Interviewer: The binder covers a surface where a strand runs beside helices, mixing hydrophobic and charged side chains. It belongs to a cytotoxic translational repressor from a Halobacteria toxin-antitoxin system.

The target sequence is: MGHNIELTETLVASLEQLEKQDAKRILNKLEDIEDFPEHFLDRLKNHPGYKLRVGDFRVLVDWDKGEQILYAIDVFERKKEYRELGKYREVWGSWRDD

The starting nanobody is: QLQLVESGGGLVQAGGSMRLSCAASGSINYWPMGWHRQAPGKQRELVAAISVLGTDYDDSVKGRFTISRDNTKNTVYLQMNSLKVEDTAVYYCARLSLTGTRVEYWGQGTQVTVSS

Folding the sequences together gives this model.
Amino acid sequence: MGHNIELTETLVASLEQLEKQDAKRILNKLEDIEDFPEHFLDRLKNHPGYKLRVGDFRVLVDWDKGEQILYAIDVFERKKEYRELGKYREVWGSWRDD
Amino acid sequence: QLQLVESGGGLVQAGGSMRLSCAASGSINYWPMGWHRQAPGKQRELVAAISVLGTDYDDSVKGRFTISRDNTKNTVYLQMNSLKVEDTAVYYCARLSLTGTRVEYWGQGTQVTVSS
């Protein structure tokens, strides 16, 4: 096992709004990235985070490479990516425990 | 190393109720969690599971058992009602993989004994 995954309250709330089959696909994909995050994650343009593509969905990920923790922050539709990312610029990293 | 510690087990008469608790040493928030049981001479079996996708129950306990969680206490519960002698077993708390397909961490177990 390469990385630890941390789920956030916001991610869970967003998953609860989705059809169960879509939520399951997202969780399956999150499980896949534990060992090979660099294979699945794309760095965001002008944003400190990463995205994981799952069909028409994007999972916002804060990848703490030093601690080997993948924080799964939120999930949203691809077409809403730019709007949703704006919500996190000023609070980036606030979910990390220290 | 995540540690899971069960409590609340003991002796109860048939028809009675009991609530098991499982406290975790690290975060289990939103992770799939399960209660399993092992009766004497039998294999350990899943009784109930809770995840972001909902809850699932073995047919033998549906309507009688309820799994729940309290994120503020990092704790998972199993409420057991209308207990039967065949519910006698050691009950184990487990943290499952994100897909719920395997157990990643087991608790130590708590004995539940249902007398007639």
């Amino acid at each position: 096992m390469g990385h630890n995954i941390e789920l956030t309250e916001t991610l869970v709330a967003s998953l609860e709004q989705l059809e169960k089959q879509d939520a399951k696909r997202i969780l399956n994909k999150l499980e896949d990235i534990e060992d090979f995050p660099e294979h699945f994650l794309d760095r965001l343009k002008n944003h400190p985070g990463y995205k994981l593509r799952v069909g028409d969905f994007r999972v916002l990920v804060d990848w703490d490479k030093g601690e080997q923790i993948l924080y799964a922050i939120d999930v949203f539709e691809r077409k809403k990516e730019y709007r949703e990312l704006g919500k996190y610029r000023e609070v980036w990293g606030s979910w990390r425990d220290d | 190393q995540l540690q899971l510690v069960e409590s609340g087990g003991g002796l109860v008469q048939a028809g009675g109720s009991m609530r098991l608790s499982c406290a975790a040493s690290g975060s289990i928030n939103y992770w799939p969690m399960g209660w399993h049981r092992q009766a004497p001479g039998k294999q350990r079996e899943l009784v109930a599971a809770i995840s972001v996708l909902g809850t699932d129950y073995d047919d033998s306990v549906k309507g009688r058992f309820t799994i729940s969680r309290d994120n503020t206490k990092n704790t998972v519960y199993l409420q057991m009602n209308s207990l039967k002698v065949e519910d006698t077993a050691v009950y184990y708390c487990a943290r499952l993989s994100l897909t719920g397909t395997r157990v990643e961490y087991w608790g130590q177990g708590t004995q539940v004994t249902v007398s007639s």

How should we read the trials?

Designer: Structures and effects on binding all come from a computational model, not from measurement. Each trial mutates the incumbent, the best design so far, and is compared with it. Numbering runs sequentially along each chain, without an antibody scheme.

Interviewer: What comes of Y to M at position 30, W to M at 31 and L to I at 53?

Designer: In the binder's CDR1 loop, Y30 covers target L7, T8, E9 and V12, and W31 meets I5. In CDR2, L53 rests on target K24 and L27. The ranking hardly moves, so the incumbent stays. I53 keeps those partners, while M30 retains only V12 and M31 just grazes the strand. A new salt bridge from binder R102 to target E34 may compensate.

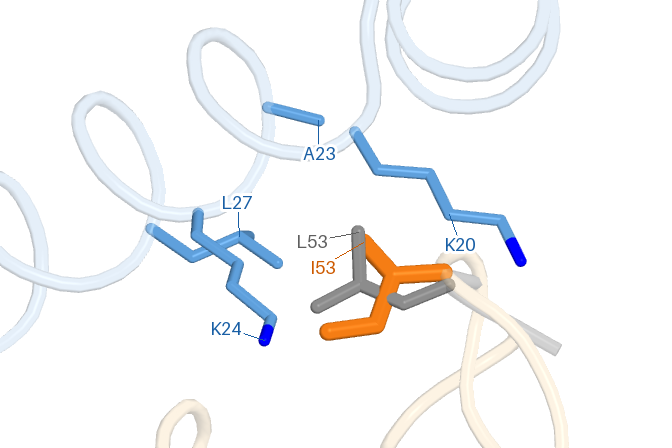
L to I at position 53 is shown near target K20, A23, K24 and L27, with the old side chain gray, the new orange and target residues blue. Each close-up shows one of several predicted models, with close polar atoms joined by dashes; a bond that most other predictions lack is treated as absent in the text.

Interviewer: And S to Y at position 27, Y to G at 30 and L to N at 98?

Designer: S27 brushes target E6, Y30 covers the patch around L7 and V12, and L98 in CDR3 touches target I5 and L30. This ranks far lower. The model cannot place the binder reliably, possibly because two hydrophobic contacts go at once.

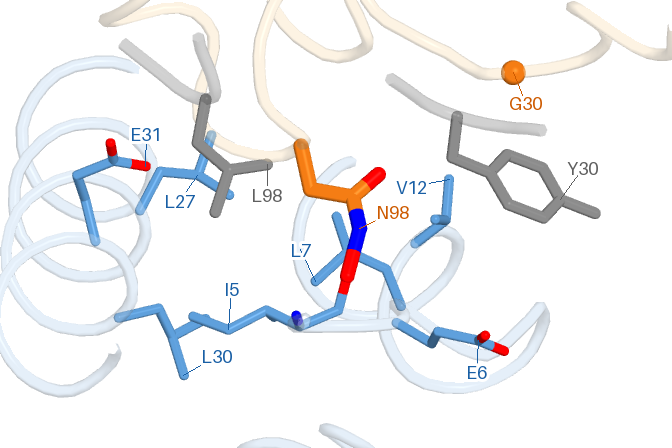
L to N at position 98 and Y to G at 30 appear near target I5, L7, V12 and L30.

Interviewer: What about Y to F at position 30 alone?

Designer: The tyrosine lies against target L7, T8, E9 and V12. The result is about level, and the mutation is dropped. Phenylalanine touches the same residues, suggesting that the hydroxyl adds little.

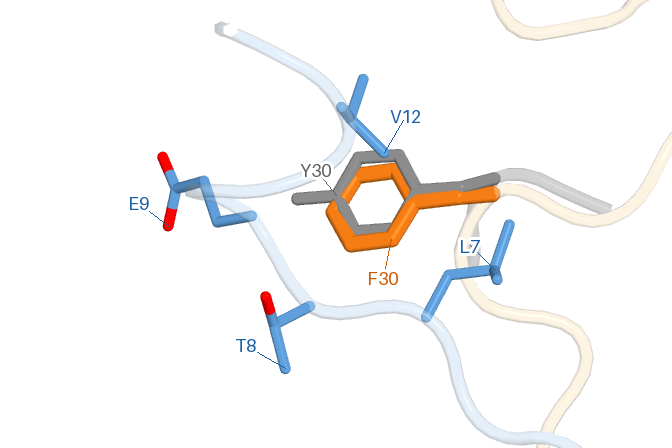
Y to F at position 30 faces target L7, T8, E9 and V12.

Interviewer: How about Y to N at position 30, W to H at 31 and V to F at 52?

Designer: Y30 has that same patch, W31 meets target I5, and V52 touches only V12. The combination ranks higher and becomes the incumbent. N30 hydrogen-bonds to target E9 and the L7 backbone, H31 makes little contact, and F52 reaches V12, L15, E16 and L27. Binder L53 and L98 lose contacts. The gains may outweigh the losses, but no mutation is isolated.

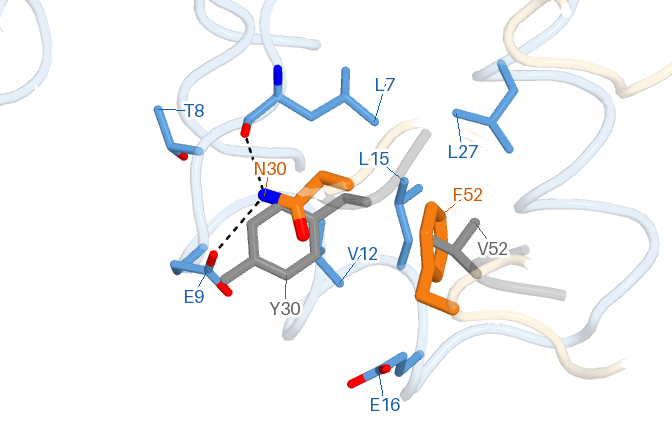
Y to N at position 30 and V to F at 52 appear with target L7, E9, V12, L15 and L27.

Interviewer: Then N to F at position 30?

Designer: The asparagine bonds to target E9 and the L7 backbone and touches V12. Replacing it is expected to help, and F30 is kept. The ring lies on target L7, E9 and V12, while binder N29 takes over the backbone bond and L53 reaches target A23. The design probably gains nonpolar burial while keeping that backbone satisfied.

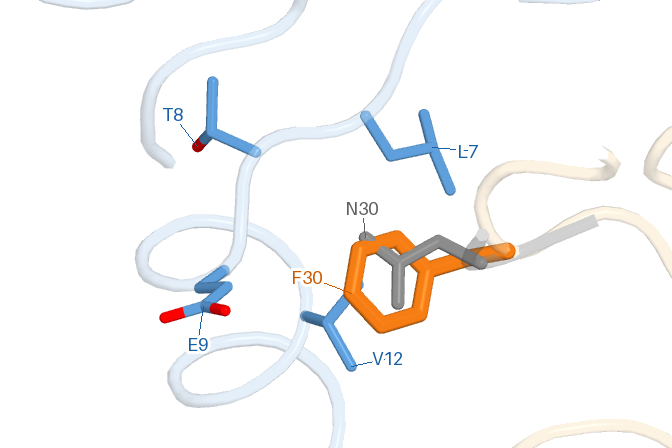
N to F at position 30 is drawn beside target L7, T8, E9 and V12.

Interviewer: What does T to N at position 99 do?

Designer: T99 touches target N28 and hydrogen-bonds to E31 through both backbone and side chain. The ranking is essentially unchanged, so threonine stays. Asparagine trades the side-chain bond to E31 for one to N28, plausibly an even exchange.

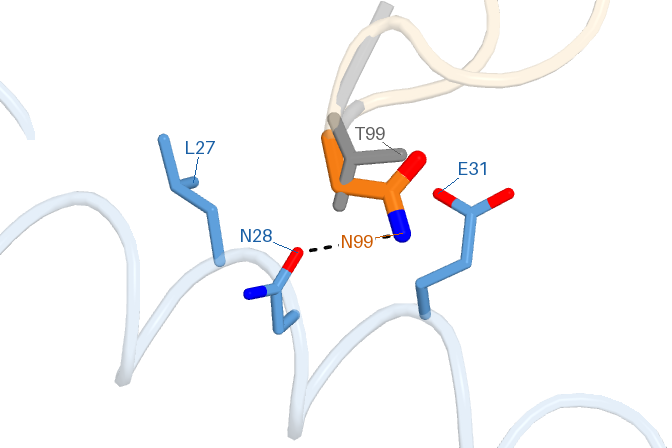
T to N at position 99 sits by target L27, N28 and E31.

Interviewer: And T to S at position 99?

Designer: Again we start from threonine against target N28 and E31. Serine is superior by the score and carries forward. It keeps the hydrogen bonds to E31, while binder R102 loses its bridge to target E34. Shedding a methyl group may ease the fit, but the contacts don't explain the gain.

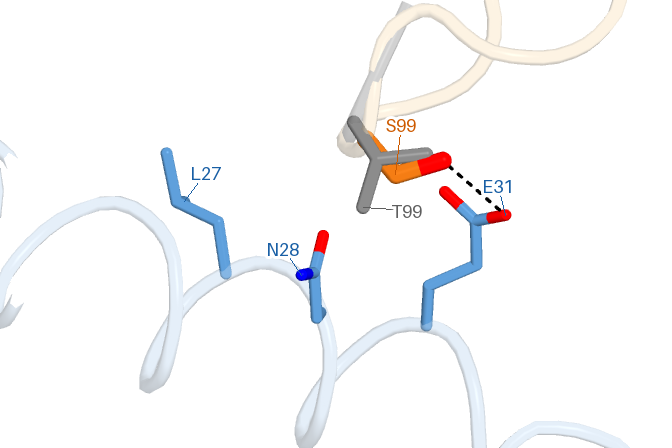
T to S at position 99 is shown with target L27, N28 and E31.

Interviewer: What of H to Y at position 31, F to V at 52 and L to Y at 98?

Designer: H31 grazes target I5, F52 spans V12, L15, E16 and L27, and L98 contacts I5 and L7 while its backbone bonds to E31. This set ranks lower. Y31 scarcely reaches the target, V52 keeps only V12, and Y98 adds a bond to the I5 backbone. The contacts alone identify no culprit.

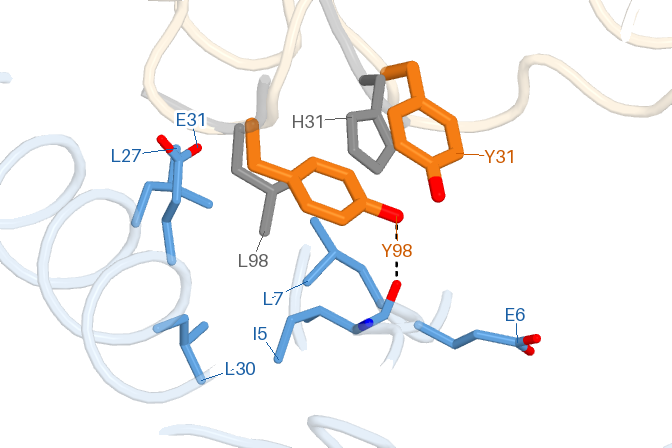
L to Y at position 98 and H to Y at 31 appear near target I5, L7 and E31.

Interviewer: And F to V at position 52 by itself?

Designer: Phenylalanine spans target V12, L15, E16 and L27. The designs roughly tie, so F52 stays. Valine touches only V12, but binder L53 regains target K24 and L27, and R102 regains E34. Positions 52 and 53 seem able to compensate for each other.

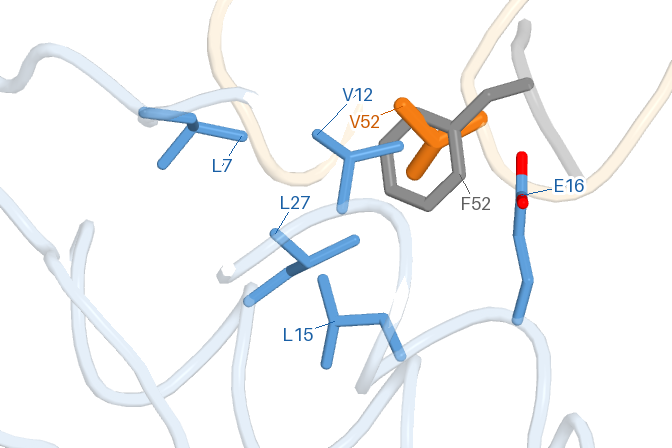
F to V at position 52 faces target V12, L15, E16 and L27.

Interviewer: What about H to Y at position 31, F to V at 52 and E to D at 104?

Designer: H31 skims target I5, F52 covers its helical patch, and E104 has no lasting contact. The trio ranks higher and is the new incumbent. Y31 now rests on target I5 and bonds to its backbone, binder L53 and R102 recover as before, and D104 stays clear. Since valine alone is neutral, Y31 is a plausible contributor, though D104 cannot be excluded. The comparison also casts suspicion on the bulky Y98 in the earlier trio.

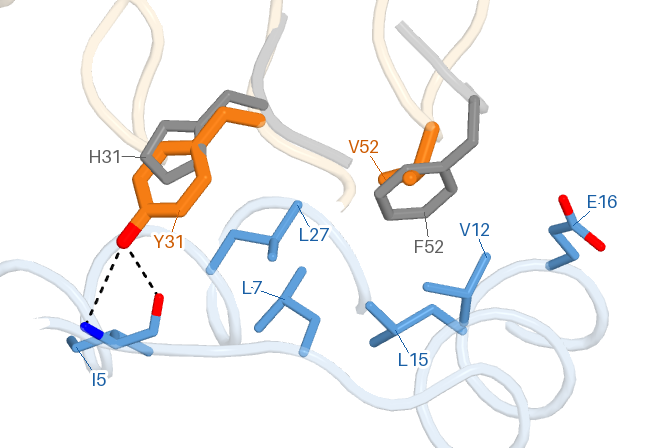
F to V at position 52 and H to Y at 31 are drawn with target I5, V12 and L27.

Interviewer: How do F to R at position 30, Y to V at 31 and R to P at 102 fare?

Designer: F30 covers target L7, E9 and V12, Y31 holds I5, and R102 pairs with E31 and E34. Together the mutations are expected to hurt greatly. R30 gains a salt bridge to target E9, but V31 loses contact and P102 only brushes E31. Losing the hold on I5 and the original charge pairs probably outweighs the new bridge.

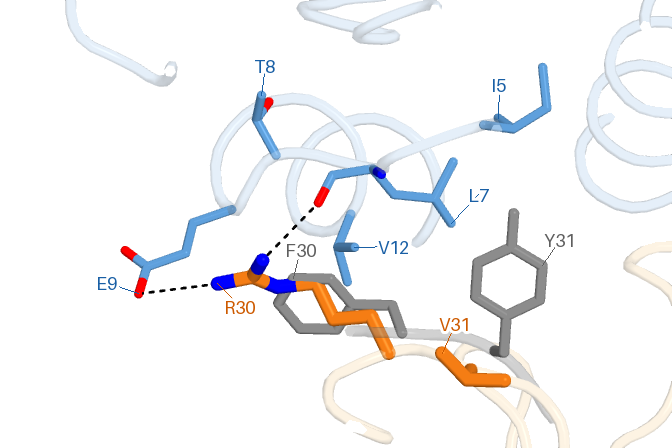
F to R at position 30 and Y to V at 31 appear beside target I5, L7, E9 and V12.

Interviewer: And N to L at position 29, Y to K at 31 and L to N at 53?

Designer: N29 touches target E6 and bonds to the L7 backbone, Y31 holds I5, and L53 lies across A23, K24 and L27 with a backbone bond to K20. The variant is far inferior by the score. The binder shifts, moving L29 onto target V12 and E16. K31 still bonds to I5, but N53 hardly touches the helix. Removing a polar anchor and a hydrophobic one may let it slide.

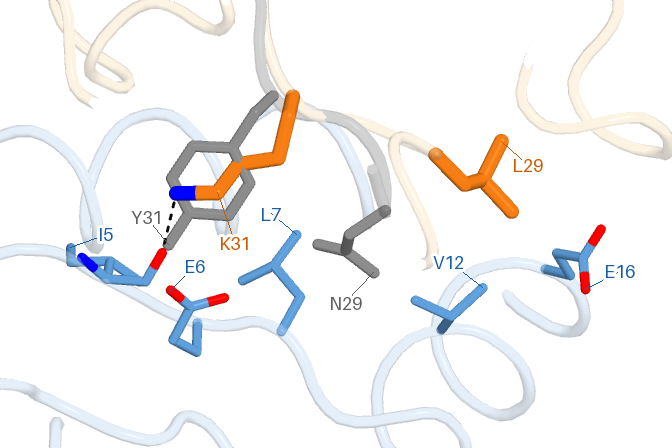
N to L at position 29 and Y to K at 31 appear near target I5, L7, V12 and E16, with the old binder overlaid on the new pose.

Interviewer: What follows from L to D at position 53, L to N at 98 and S to L at 99?

Designer: L53 covers target A23, K24 and L27, L98 covers I5 and L7, and both L98 and S99 bond to E31. This ranks much lower. The binder sits differently, with D53 pairing with target K24, and N98 and L99 touching E31 without hydrogen bonds. Polar groups on hydrophobic patches and a leucine beside a carboxylate probably suit the original arrangement poorly.

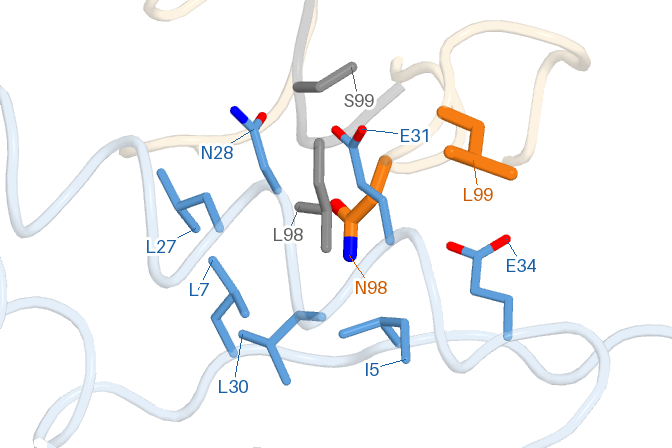
L to N at position 98 and S to L at 99 are shown with target I5, L7, N28 and E31.

Interviewer: What about F to N at position 30 in this incumbent?

Designer: The ring rests on target L7, E9 and V12. Asparagine ranks lower. It bonds to the L7 backbone, but binder N29 loses its own bond there, and Y31 loses its packing against target I5. A ring here appears to support its neighbours.

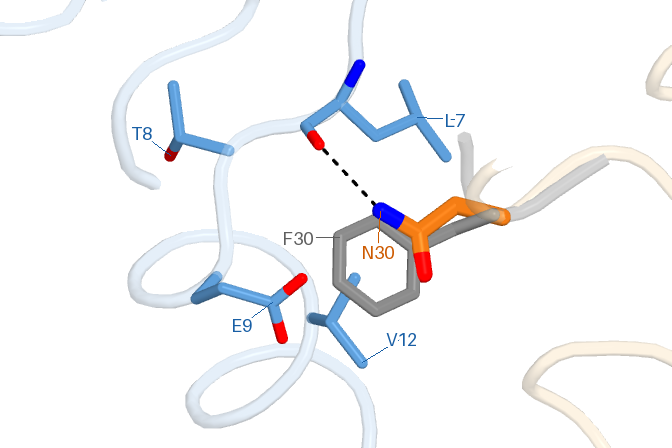
F to N at position 30 sits beside target L7, T8, E9 and V12.

Interviewer: And N to R at position 29?

Designer: N29 meets target E6 and bonds to the L7 backbone. This mutation is expected to hurt badly. Arginine bridges to target E9 instead, while binder Y31 and L53 lose packing against I5 and A23, respectively. The short amide probably aligns the loop with the strand in a way that a long, flexible side chain cannot.

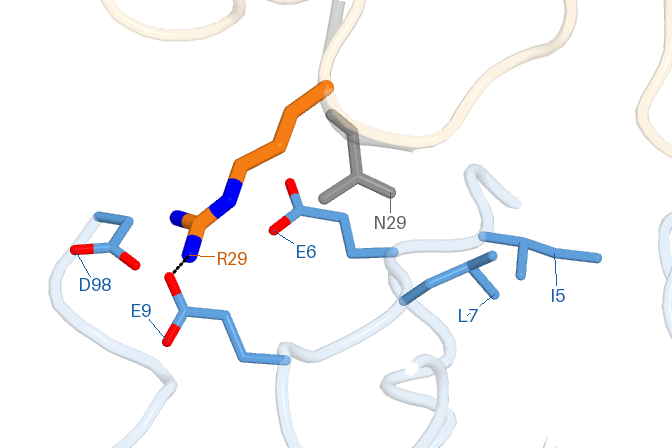
N to R at position 29 is drawn with target I5, E6, L7 and E9.

Interviewer: How about V to Y at position 52, S to N at 97 and T to Y at 101?

Designer: V52 touches target V12, S97 bonds to E31, and T101 grazes E31. By the score, the result is far inferior. The binder adopts another orientation, with Y52 bonding to target N28 and E31, N97 to E34, and Y101 to D35. All are larger residues, so crowding is a possible cause, although position 52 does tolerate phenylalanine.

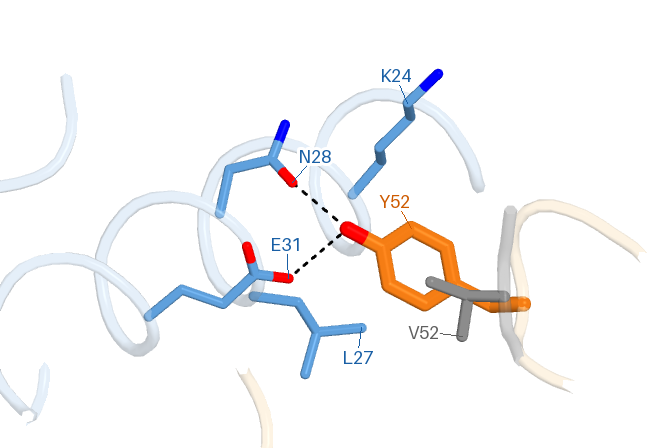
V to Y at position 52 appears near target K24, L27, N28 and E31, with the old binder overlaid on the new pose.

Interviewer: What does S to G at position 97 do?

Designer: The serine hydrogen-bonds to target E31. The ranking barely changes, and the incumbent stands. Glycine loses the bond, but binder R102 adds contact with target E31, and S99 with N28. That hydroxyl seems dispensable, perhaps because E31 has other partners.

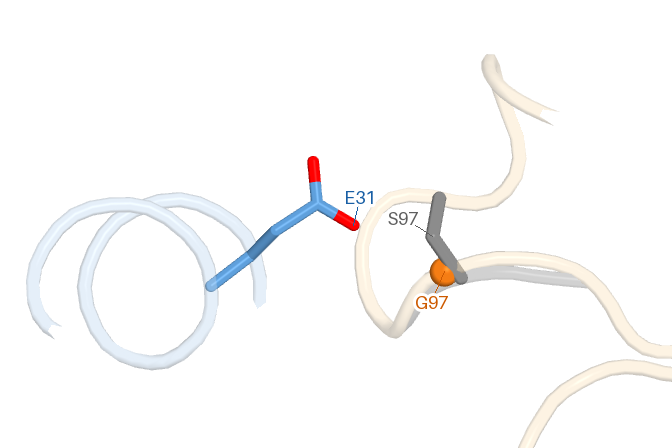
S to G at position 97 faces target E31.

Interviewer: And F to H at position 30?

Designer: F30 lies over target L7, E9 and V12. Histidine comes out about even, so phenylalanine remains. The new ring keeps L7 and V12 and hydrogen-bonds to E9, which suggests that several aromatic side chains fit here.

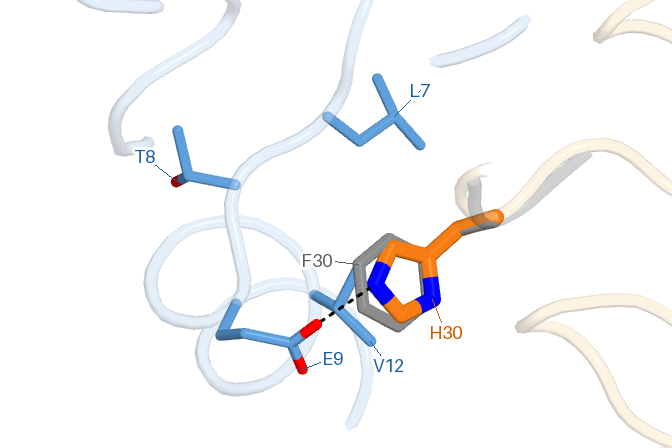
F to H at position 30 is shown against target L7, T8, E9 and V12.

Interviewer: Which design is best overall?

Designer: It carries Y to F at position 30, W to Y at 31, T to S at 99 and E to D at 104. It ranks far higher than the start, and its interface is confidently predicted.

Its sequence is: QLQLVESGGGLVQAGGSMRLSCAASGSINFYPMGWHRQAPGKQRELVAAISVLGTDYDDSVKGRFTISRDNTKNTVYLQMNSLKVEDTAVYYCARLSLSGTRVDYWGQGTQVTVSS

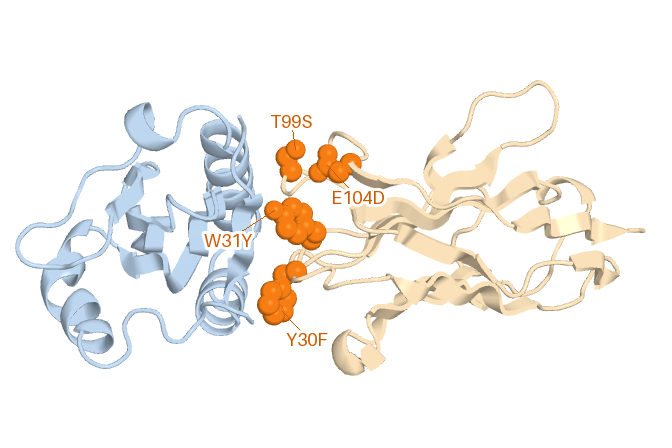
The whole complex shows the target in pale blue and the binder in pale orange, with side chains that differ from the start as orange spheres.

Interviewer: So what does this target want from a binder?

Designer: Along the strand, the predictions favor backbone hydrogen bonds flanking an aromatic ring. That means asparagine at binder position 29 for target L7, a ring at 30 over L7 and V12, and probably tyrosine at 31 for I5.

They also favor hydrophobic cover: valine or phenylalanine at binder position 52 against target V12, leucine at 53 along A23, K24 and L27, and leucine at 98 on I5 and L7. Around target E31 and E34, they favor a small hydrogen-bond donor, serine, at binder position 99 and arginine at 102, while 97 can spare its hydroxyl. The evidence for 31, 53, 98 and 102 comes only from combined mutations.

The predictions disfavor arginine at binder position 29, asparagine in place of the ring at 30, and combinations that make the leucines polar or add bulk near target E31. A new salt bridge is not expected to repay the loss of backbone bonds and close hydrophobic fit.